Designing a minibinder for ribosomal protein uL29

The target was uL29, a protein of the large ribosomal subunit, from an Armatimonadota bacterium. Its binding site was almost entirely helical and rich in arginine and lysine, with hydrophobic side chains scattered among the charges.

Target sequence: MRLAQHRDQLRQSSTSELERMLQEERKNLFMARRDSATKQLENPRRMRQARKNIARILTFIRQRELESAKGNG

Starting binder, 87 residues: TLLEEIERRRERLERLKERIKRRIKKEKDLDDDEENIDLLKDLFELIEFIEKIAKEEKKGPNPPVIELIESNIDFIEDTLEDIEEEE

This is the structural model for those sequences.
């Protein structure tokens, strides 16, 4: 249910909001990778979640690029 | 030629759709994470949107649209590879 609400929120978000969220998730992935490498926090679920969030956000951004080429082009 | 390029992309898209279907089935068999299944469904929808745009190429080539289509196909392949490597 939380995941389904997140996907619906992404669909409603503007492209610039999606790009901001992408930057945040890329930062989260970097911090998770750094924490794993320094052995301060070994949580592979954090890295996996960040990668999935990034892929999800990029998928919506890509869809909007294609919609722009078809409809607004 | 333009016809050859359209056919090659169509075949590539069909192969990606089959890969995604196989991966969804494998994710369900592994008692897997709904996030991967949801992401795979989103990729499938993206492919279907690409197919709609690609059908309009028969009116004539549109190089910026062709590049956008190719870029999105590359993104789909990369994302699918990432999912497959998570096992």
């Amino acid at each position: 249910m939380r995941l389904a609400q997140h996907r619906d929120q992404l669909r409603q978000s503007s492209t610039s909001e999606l790009e901001r969220m992408l930057q945040e998730e890329r930062k989260n992935l970097f911090m998770a990778r750094r924490d794993s490498a320094t052995k301060q926090l070994e949580n592979p679920r954090r890295m996996r979640q960040a990668r999935k969030n990034i892929a999800r956000i990029l998928t919506f951004i890509r869809q909007r690029e294609l919609e722009s080429a078809k409809g607004n082009g | 030629t333009l016809l050859e390029e359209i056919e090659r992309r169509r075949e590539r898209l069909e192969r990606l759709k089959e890969r995604i279907k196989r991966r969804i089935k494998k994710e369900k068999d592994l008692d897997d994470d709904e996030e991967n299944i949801d992401l795979l469904k989103d990729l499938f929808e993206l492919i279907e949107f690409i197919e709609k745009i690609a059908k309009e190429e028969k009116k004539g080539p549109n190089p910026p649209v062709i590049e956008l289509i190719e870029s999105n196909i590359d993104f789909i392949e990369d994302t699918l590879e990432d999912i497959e490597e998570e096992e």

The binder met the target mainly through its second and third helices. Acidic residues around the start of helix 2 paired with the target's Arg7 and Lys52, hydrophobic residues gathered around target Leu66, and helix 3 lay across target Arg62. All structures, and all verdicts on whether binding rose, fell or held, were computed rather than measured. Each mutant was made from the current lead, the best design so far, and compared with it.

1. Leu39Phe+Ile50Trp+Asn72Gln was predicted to bind worse. In the starting binder, Leu39 rested on target Ala55, Ile50 on target Leu66, and Asn72 on target Arg62 and Leu66. All three replacements were larger and may have crowded the interface, but the mutant could not be placed reliably on the target, leaving the cause uncertain. The starting design stayed.

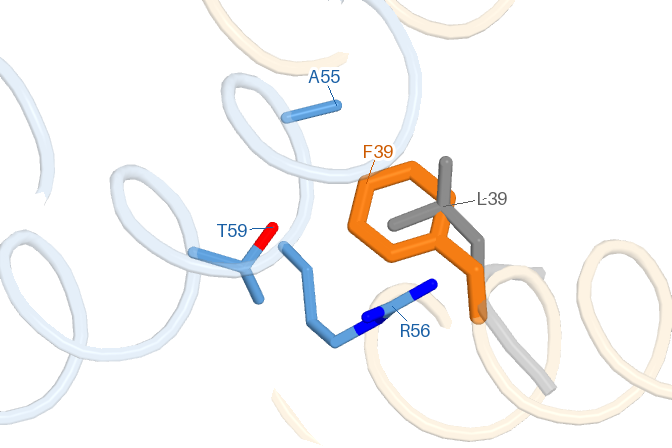
Leu39Phe, overlaid on the earlier design's pose near target Ala55, Arg56 and Thr59, with the old side chain gray, the new one orange and target residues blue. These views use one predicted model apiece and draw its polar contacts as dashes; the description keeps to bonds found in a majority of the models.

2. Between the current lead and Phe49Lys, the better predicted binder was the mutant. The phenylalanine, on helix 2, had lain against target Leu66 and Glu67. Lysine kept both contacts, reached target Gln63 and formed a salt bridge with Glu67, while binder Asp42 gained a backbone hydrogen bond to Gln63. Lysine probably suited this mixed patch because its hydrocarbon stem can pack while its tip pairs with an acid. The mutation was carried forward.

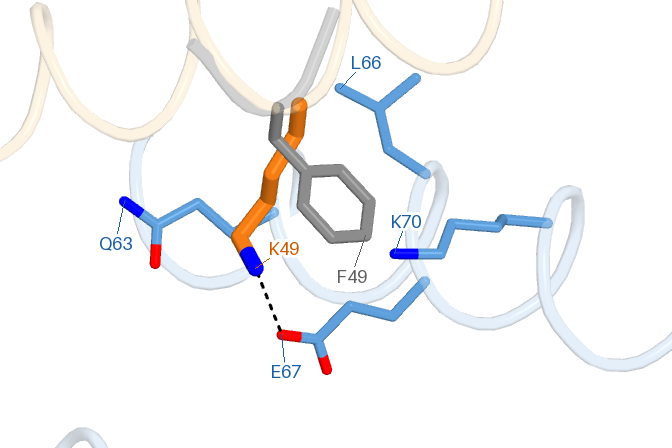
Phe49Lys beside target Gln63, Leu66, Glu67 and Lys70.

3. Incorporating Glu45Arg left predicted affinity about the same. This helix 2 glutamate only grazed target Arg11 and Gln63. Arginine put a positive charge near target Arg7 and Arg11, and binder Asp38 picked up a contact with target Leu3. Any repulsion was apparently small or offset. The mutation was not kept.

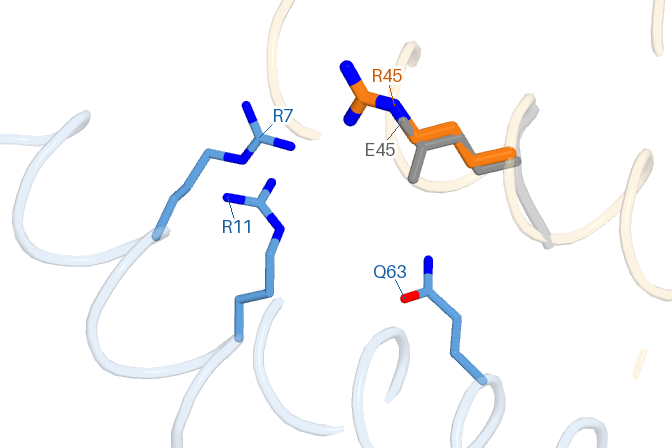
Glu45Arg with target Arg7, Arg11 and Gln63.

4. Under Lys49His+Phe75Trp, modelled binding was worse. Histidine traded the salt bridge to target Glu67 for a hydrogen bond and lost touch with target Leu66. On helix 3, tryptophan kept the phenylalanine's contacts with target Leu58, Thr59 and Arg62 and added Ala55. Hydrogen bonds to target Gln49 and Gln63 disappeared elsewhere. Losing the lysine was a plausible cost, though the bulkier ring could also have contributed.

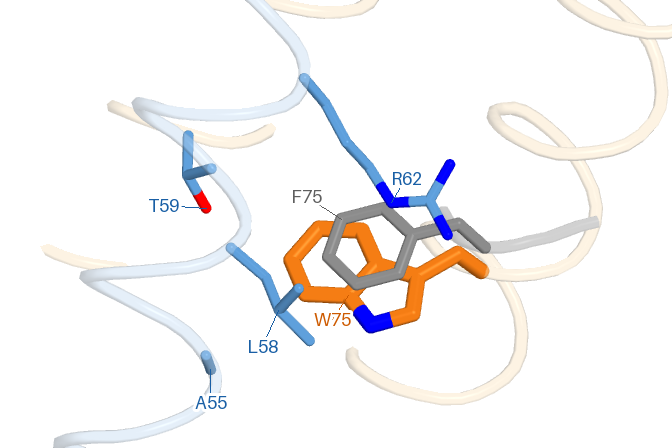
Phe75Trp with target Ala55, Leu58, Thr59 and Arg62.

5. For Leu43Arg, the computed call was worse. The helix 2 leucine had brushed target Thr59, and arginine made only glancing contact with Thr59 and Ala55. Contacts shifted elsewhere: among other changes, binder Asp38 gained a salt bridge to target Arg56, while binder Lys49 came off target Leu66. A long, unpaired cation may have sat poorly against this basic surface.

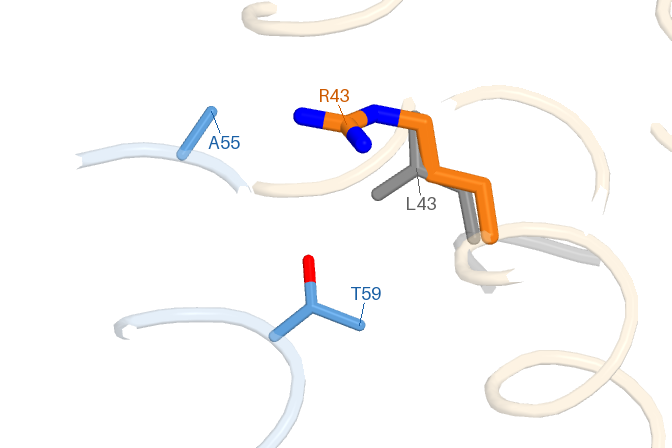
Leu43Arg near target Ala55 and Thr59.

6. Of the current lead and Glu86Gln, neither was predicted to be the better binder. Near the end of helix 3, the glutamate had formed a salt bridge with target Arg48, and neutral glutamine simply leaned on the same residue. That charge pair seemed to be worth little, as is common for salt bridges open to water. Glu86 was retained.

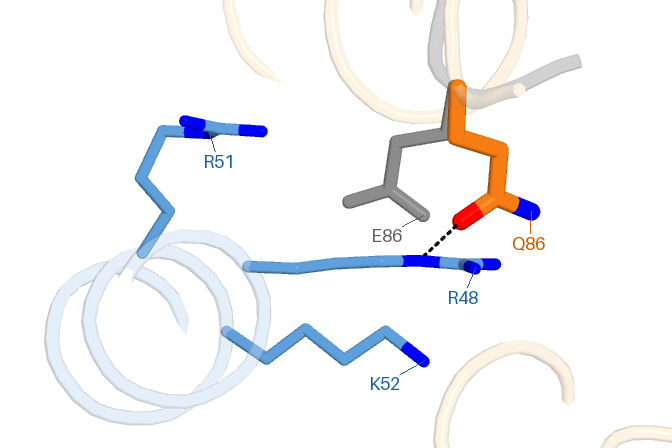
Glu86Gln with target Arg48, Arg51 and Lys52.

7. Introducing Ile53Leu did not appreciably alter predicted affinity. Isoleucine, late in helix 2, contacted target Leu66 and Lys70, whereas leucine contacted Ala69 and Lys70. One hydrophobic contact appeared to substitute for another, and the current lead stood.

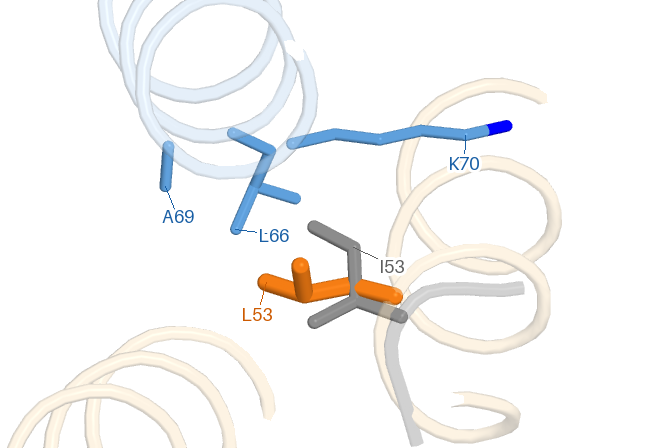
Ile53Leu beside target Leu66, Ala69 and Lys70.

8. With Glu35Asp, computed binding was essentially unaffected. The shorter acid, early in helix 2, still touched target Leu3 and hydrogen-bonded to target Gln49. It gave up packing against target Lys52 and exchanged a backbone hydrogen bond to target Arg56 for a salt bridge. Either acid seemed to suit these surroundings, and Glu35 stayed.

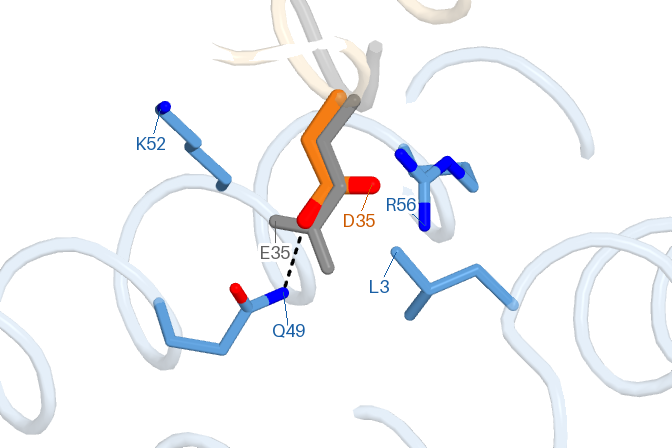
Glu35Asp among target Leu3, Gln49, Lys52 and Arg56.

9. Asp38Glu+Asp42Leu+Asn72Ala was predicted to bind far better. Binder Glu38 preserved the salt bridge to target Arg7 and also reached Leu3. Position 42 gave up its polar links to target Arg7 and Gln63, and the leucine settled against target Arg56 and Phe60. Ala72 only skimmed target Arg62, where asparagine had pressed on both Arg62 and Leu66. Binder Glu35 gained a salt bridge to target Arg48, although other contacts with target Lys52 and Leu66 were lost. New hydrophobic packing at Phe60 was an appealing explanation, but none of these mutations was tested alone. All three entered the current lead.

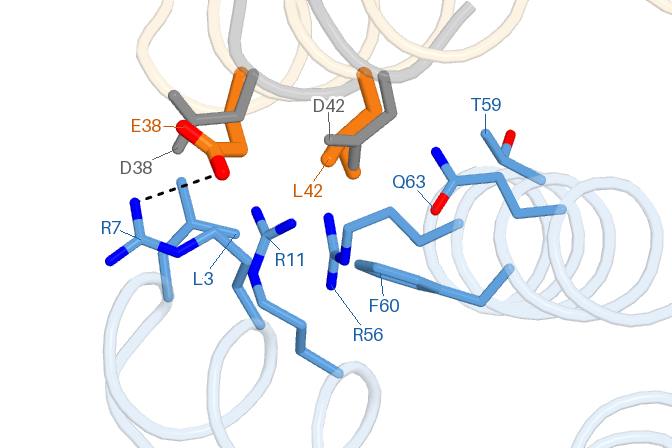
Asp42Leu and Asp38Glu with target residues including Leu3, Arg7, Arg56, Phe60 and Gln63.

10. Between the current lead and Leu39Met+Val65Ala+Glu86Arg, the prediction favored the current lead by a wide margin. Methionine kept the leucine's contacts with target Ala55 and Arg56 and added Thr59, while binder position 65, on helix 3, remained at the fringe of target Ala69. Arg86 lost the glutamate's salt bridges to target Arg48 and Lys52 and found no stable partner. Reversing this charge may have cost more than neutralizing it had, but the other two mutations could not be excluded.

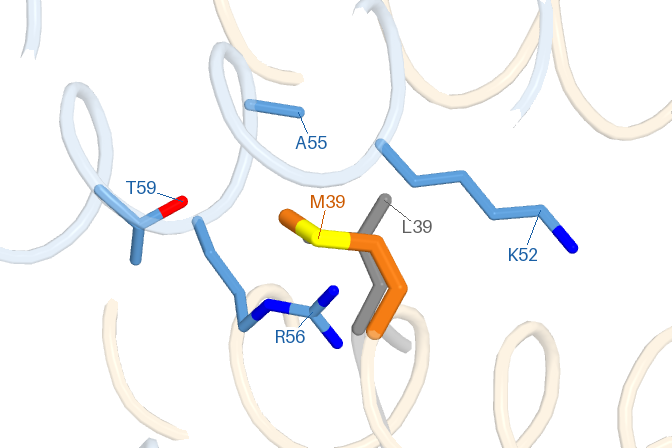
Leu39Met with target Lys52, Ala55, Arg56 and Thr59.

11. Incorporating Leu43Gln+Ser71Lys raised predicted affinity. Glutamine turned a marginal contact with target Thr59 into a hydrogen bond, which arginine at this position had not done. On helix 3, Lys71 gave up the serine's hydrogen bond to target Arg62, lay along that arginine despite their like charges, and formed a salt bridge with target Glu65. Either new polar link could have accounted for the gain, and both mutations were kept.

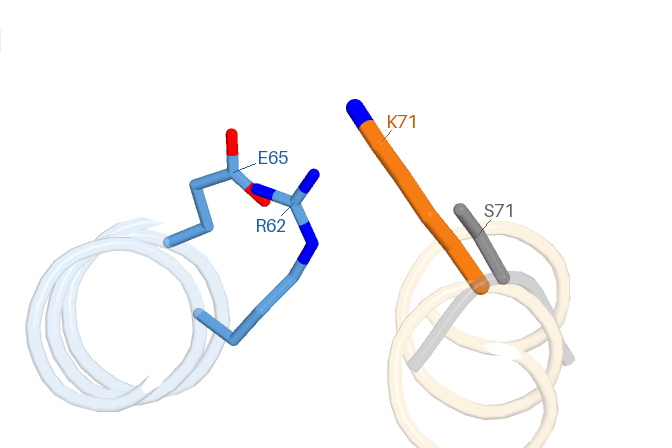
Ser71Lys beside target Arg62 and Glu65.

12. Under Ile53Phe+Asn62Lys, modelled binding was about the same. Phenylalanine held the isoleucine's contacts with target Leu66 and Lys70 and extended to Glu67. Binder position 62, in a loop, had no lasting contact in either form. The larger hydrophobic group apparently fitted without adding much, and the pair was set aside.

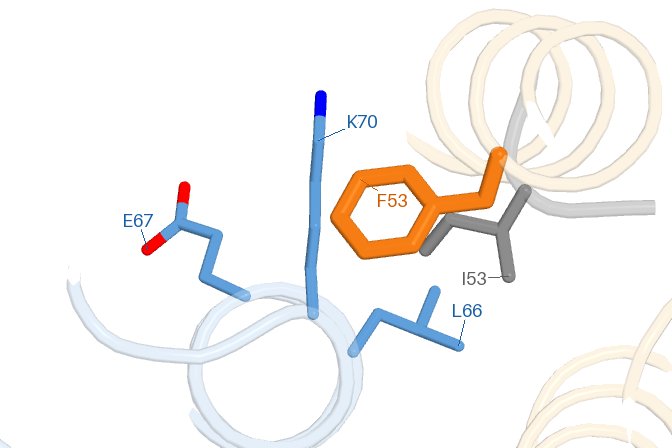
Ile53Phe with target Leu66, Glu67 and Lys70.

13. For Ile83Val, the computed call was no real difference. Both side chains, late in helix 3, scarcely reached target Lys52, so the missing carbon probably mattered little. Binder Asn36 lost a hydrogen bond to target Arg48 without evident cost. Ile83 remained.

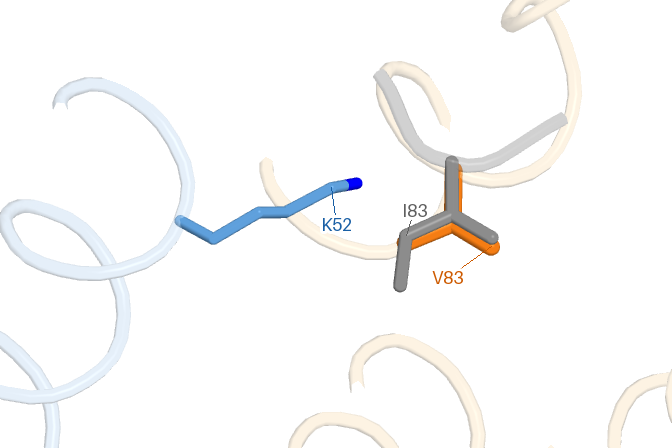
Ile83Val near target Lys52.

14. Of the current lead and Glu56Phe, neither came out ahead in predicted binding. The glutamate, toward the end of helix 2, had no persistent target contact, and phenylalanine merely brushed target Lys70. Binder Glu35 gained a salt bridge to target Arg56. The ring presumably covered too little surface to help, and it was not adopted.

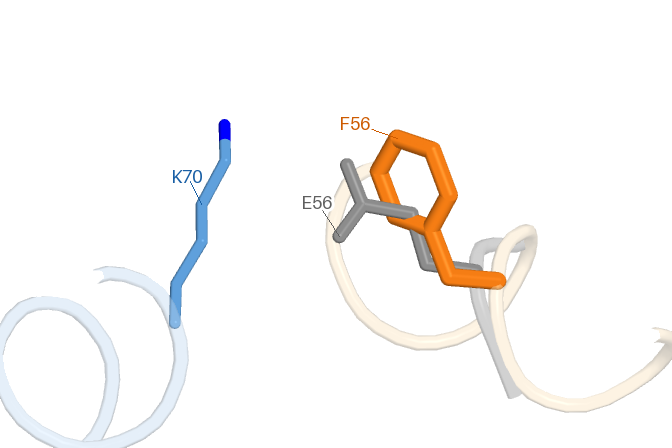
Glu56Phe near target Lys70.

15. Adding Glu11Lys+Asp29Glu+Pro63Lys had little effect on expected affinity. The first two positions lay in helix 1 and the third began helix 3, and none engaged the target before or after, which probably explained the result. Binder Glu38 stopped packing against target Arg7, with no apparent penalty. The current lead was unchanged.

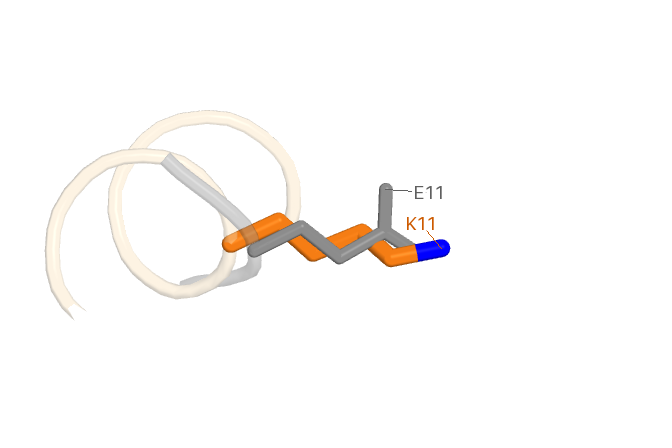
Glu11Lys, with no target residue close enough to be drawn.

16. With Asn36Leu+Ile53Glu+Ile69Phe, predicted binding was far worse. Leucine could not make the hydrogen bonds that Asn36, on helix 2, had formed with target Arg48 and Lys52. Glu53 stayed against target Lys70 but lost Leu66, although Phe69 on helix 3 packed against Leu66 more fully than isoleucine had. Salt bridges to target Arg48 and Lys52 also rearranged. Placing a nonpolar group by charges and a charge by a nonpolar patch could both have hurt, but their effects were not separated.

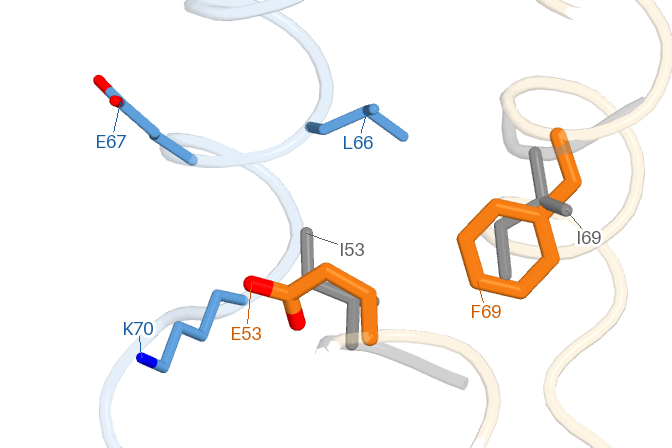
Ile53Glu and Ile69Phe with target Leu66, Glu67 and Lys70.

17. Phe75His was predicted to make little difference. Histidine covered the same target residues as phenylalanine (Ala55, Leu58, Thr59 and Arg62) and added hydrogen bonds to Thr59 and the backbone of Ala55. Those bonds may only have repaid the cost of stripping water from a more polar ring. Phe75 was retained.

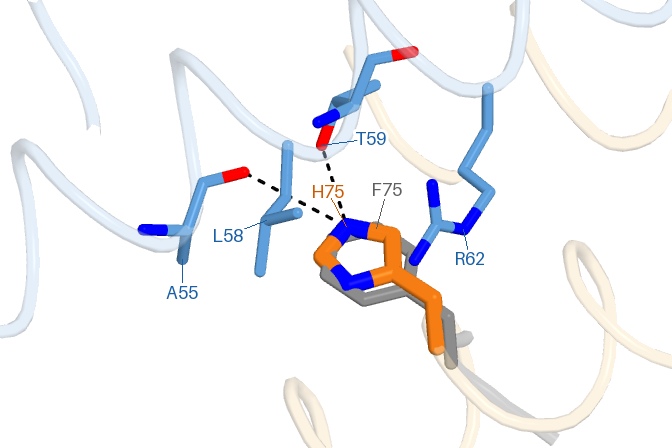
Phe75His with target Ala55, Leu58, Thr59 and Arg62.

The best design overall was mutant 11, which carried Asp38Glu+Asp42Leu+Leu43Gln+Phe49Lys+Ser71Lys+Asn72Ala. It was predicted to bind far better than the starting design, and its interface was modelled with confidence.

Final sequence: TLLEEIERRRERLERLKERIKRRIKKEKDLDDDEENIELLKLQFELIEKIEKIAKEEKKGPNPPVIELIEKAIDFIEDTLEDIEEEE

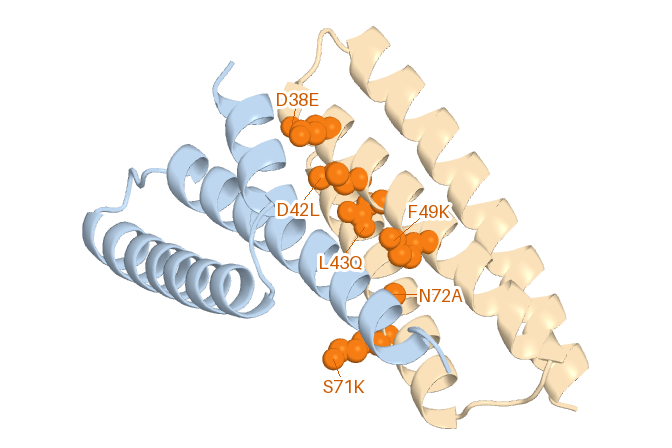
The final complex, with the target pale blue, the binder pale orange and the side chains that differ from the start as orange spheres.

Taken together, the predictions favored a binder that followed the target's changing chemistry along the site. At the basic end, that meant acidic and polar groups: binder Asp33, Glu35, Asn36 and Glu86 around target Arg48 and Lys52, and binder Glu38 by target Arg7. Aspartate served equally well at position 35, as did glutamine at 86.

In the middle, the favored design placed Leu39, Leu42, Leu46 and Phe75 against the target stretch from Ala55 to Gln63, with Leu42 reaching target Phe60 and histidine an acceptable alternative at 75. It also had a neutral hydrogen-bonding partner, Gln43, for target Thr59 and a small Ala72 against target Arg62, although the choices at 38, 42, 43, 71 and 72 were supported only in combination. At the far end, the predictions favored lysines at binder positions 49 and 71, paired with target Glu67 and Glu65 respectively, and a hydrophobic residue at 53, where isoleucine, leucine and phenylalanine were comparable.

The clearest thing to avoid was arginine at binder position 43. Combined mutants also cast suspicion on a positive charge at 86, a nonpolar residue at 36, an acid at 53, histidine at 49 with tryptophan at 75, and simultaneous enlargement of 39, 50 and 72. Mutations confined to the binder's outlying positions, such as 11, 56 and 83, brought no predicted gain.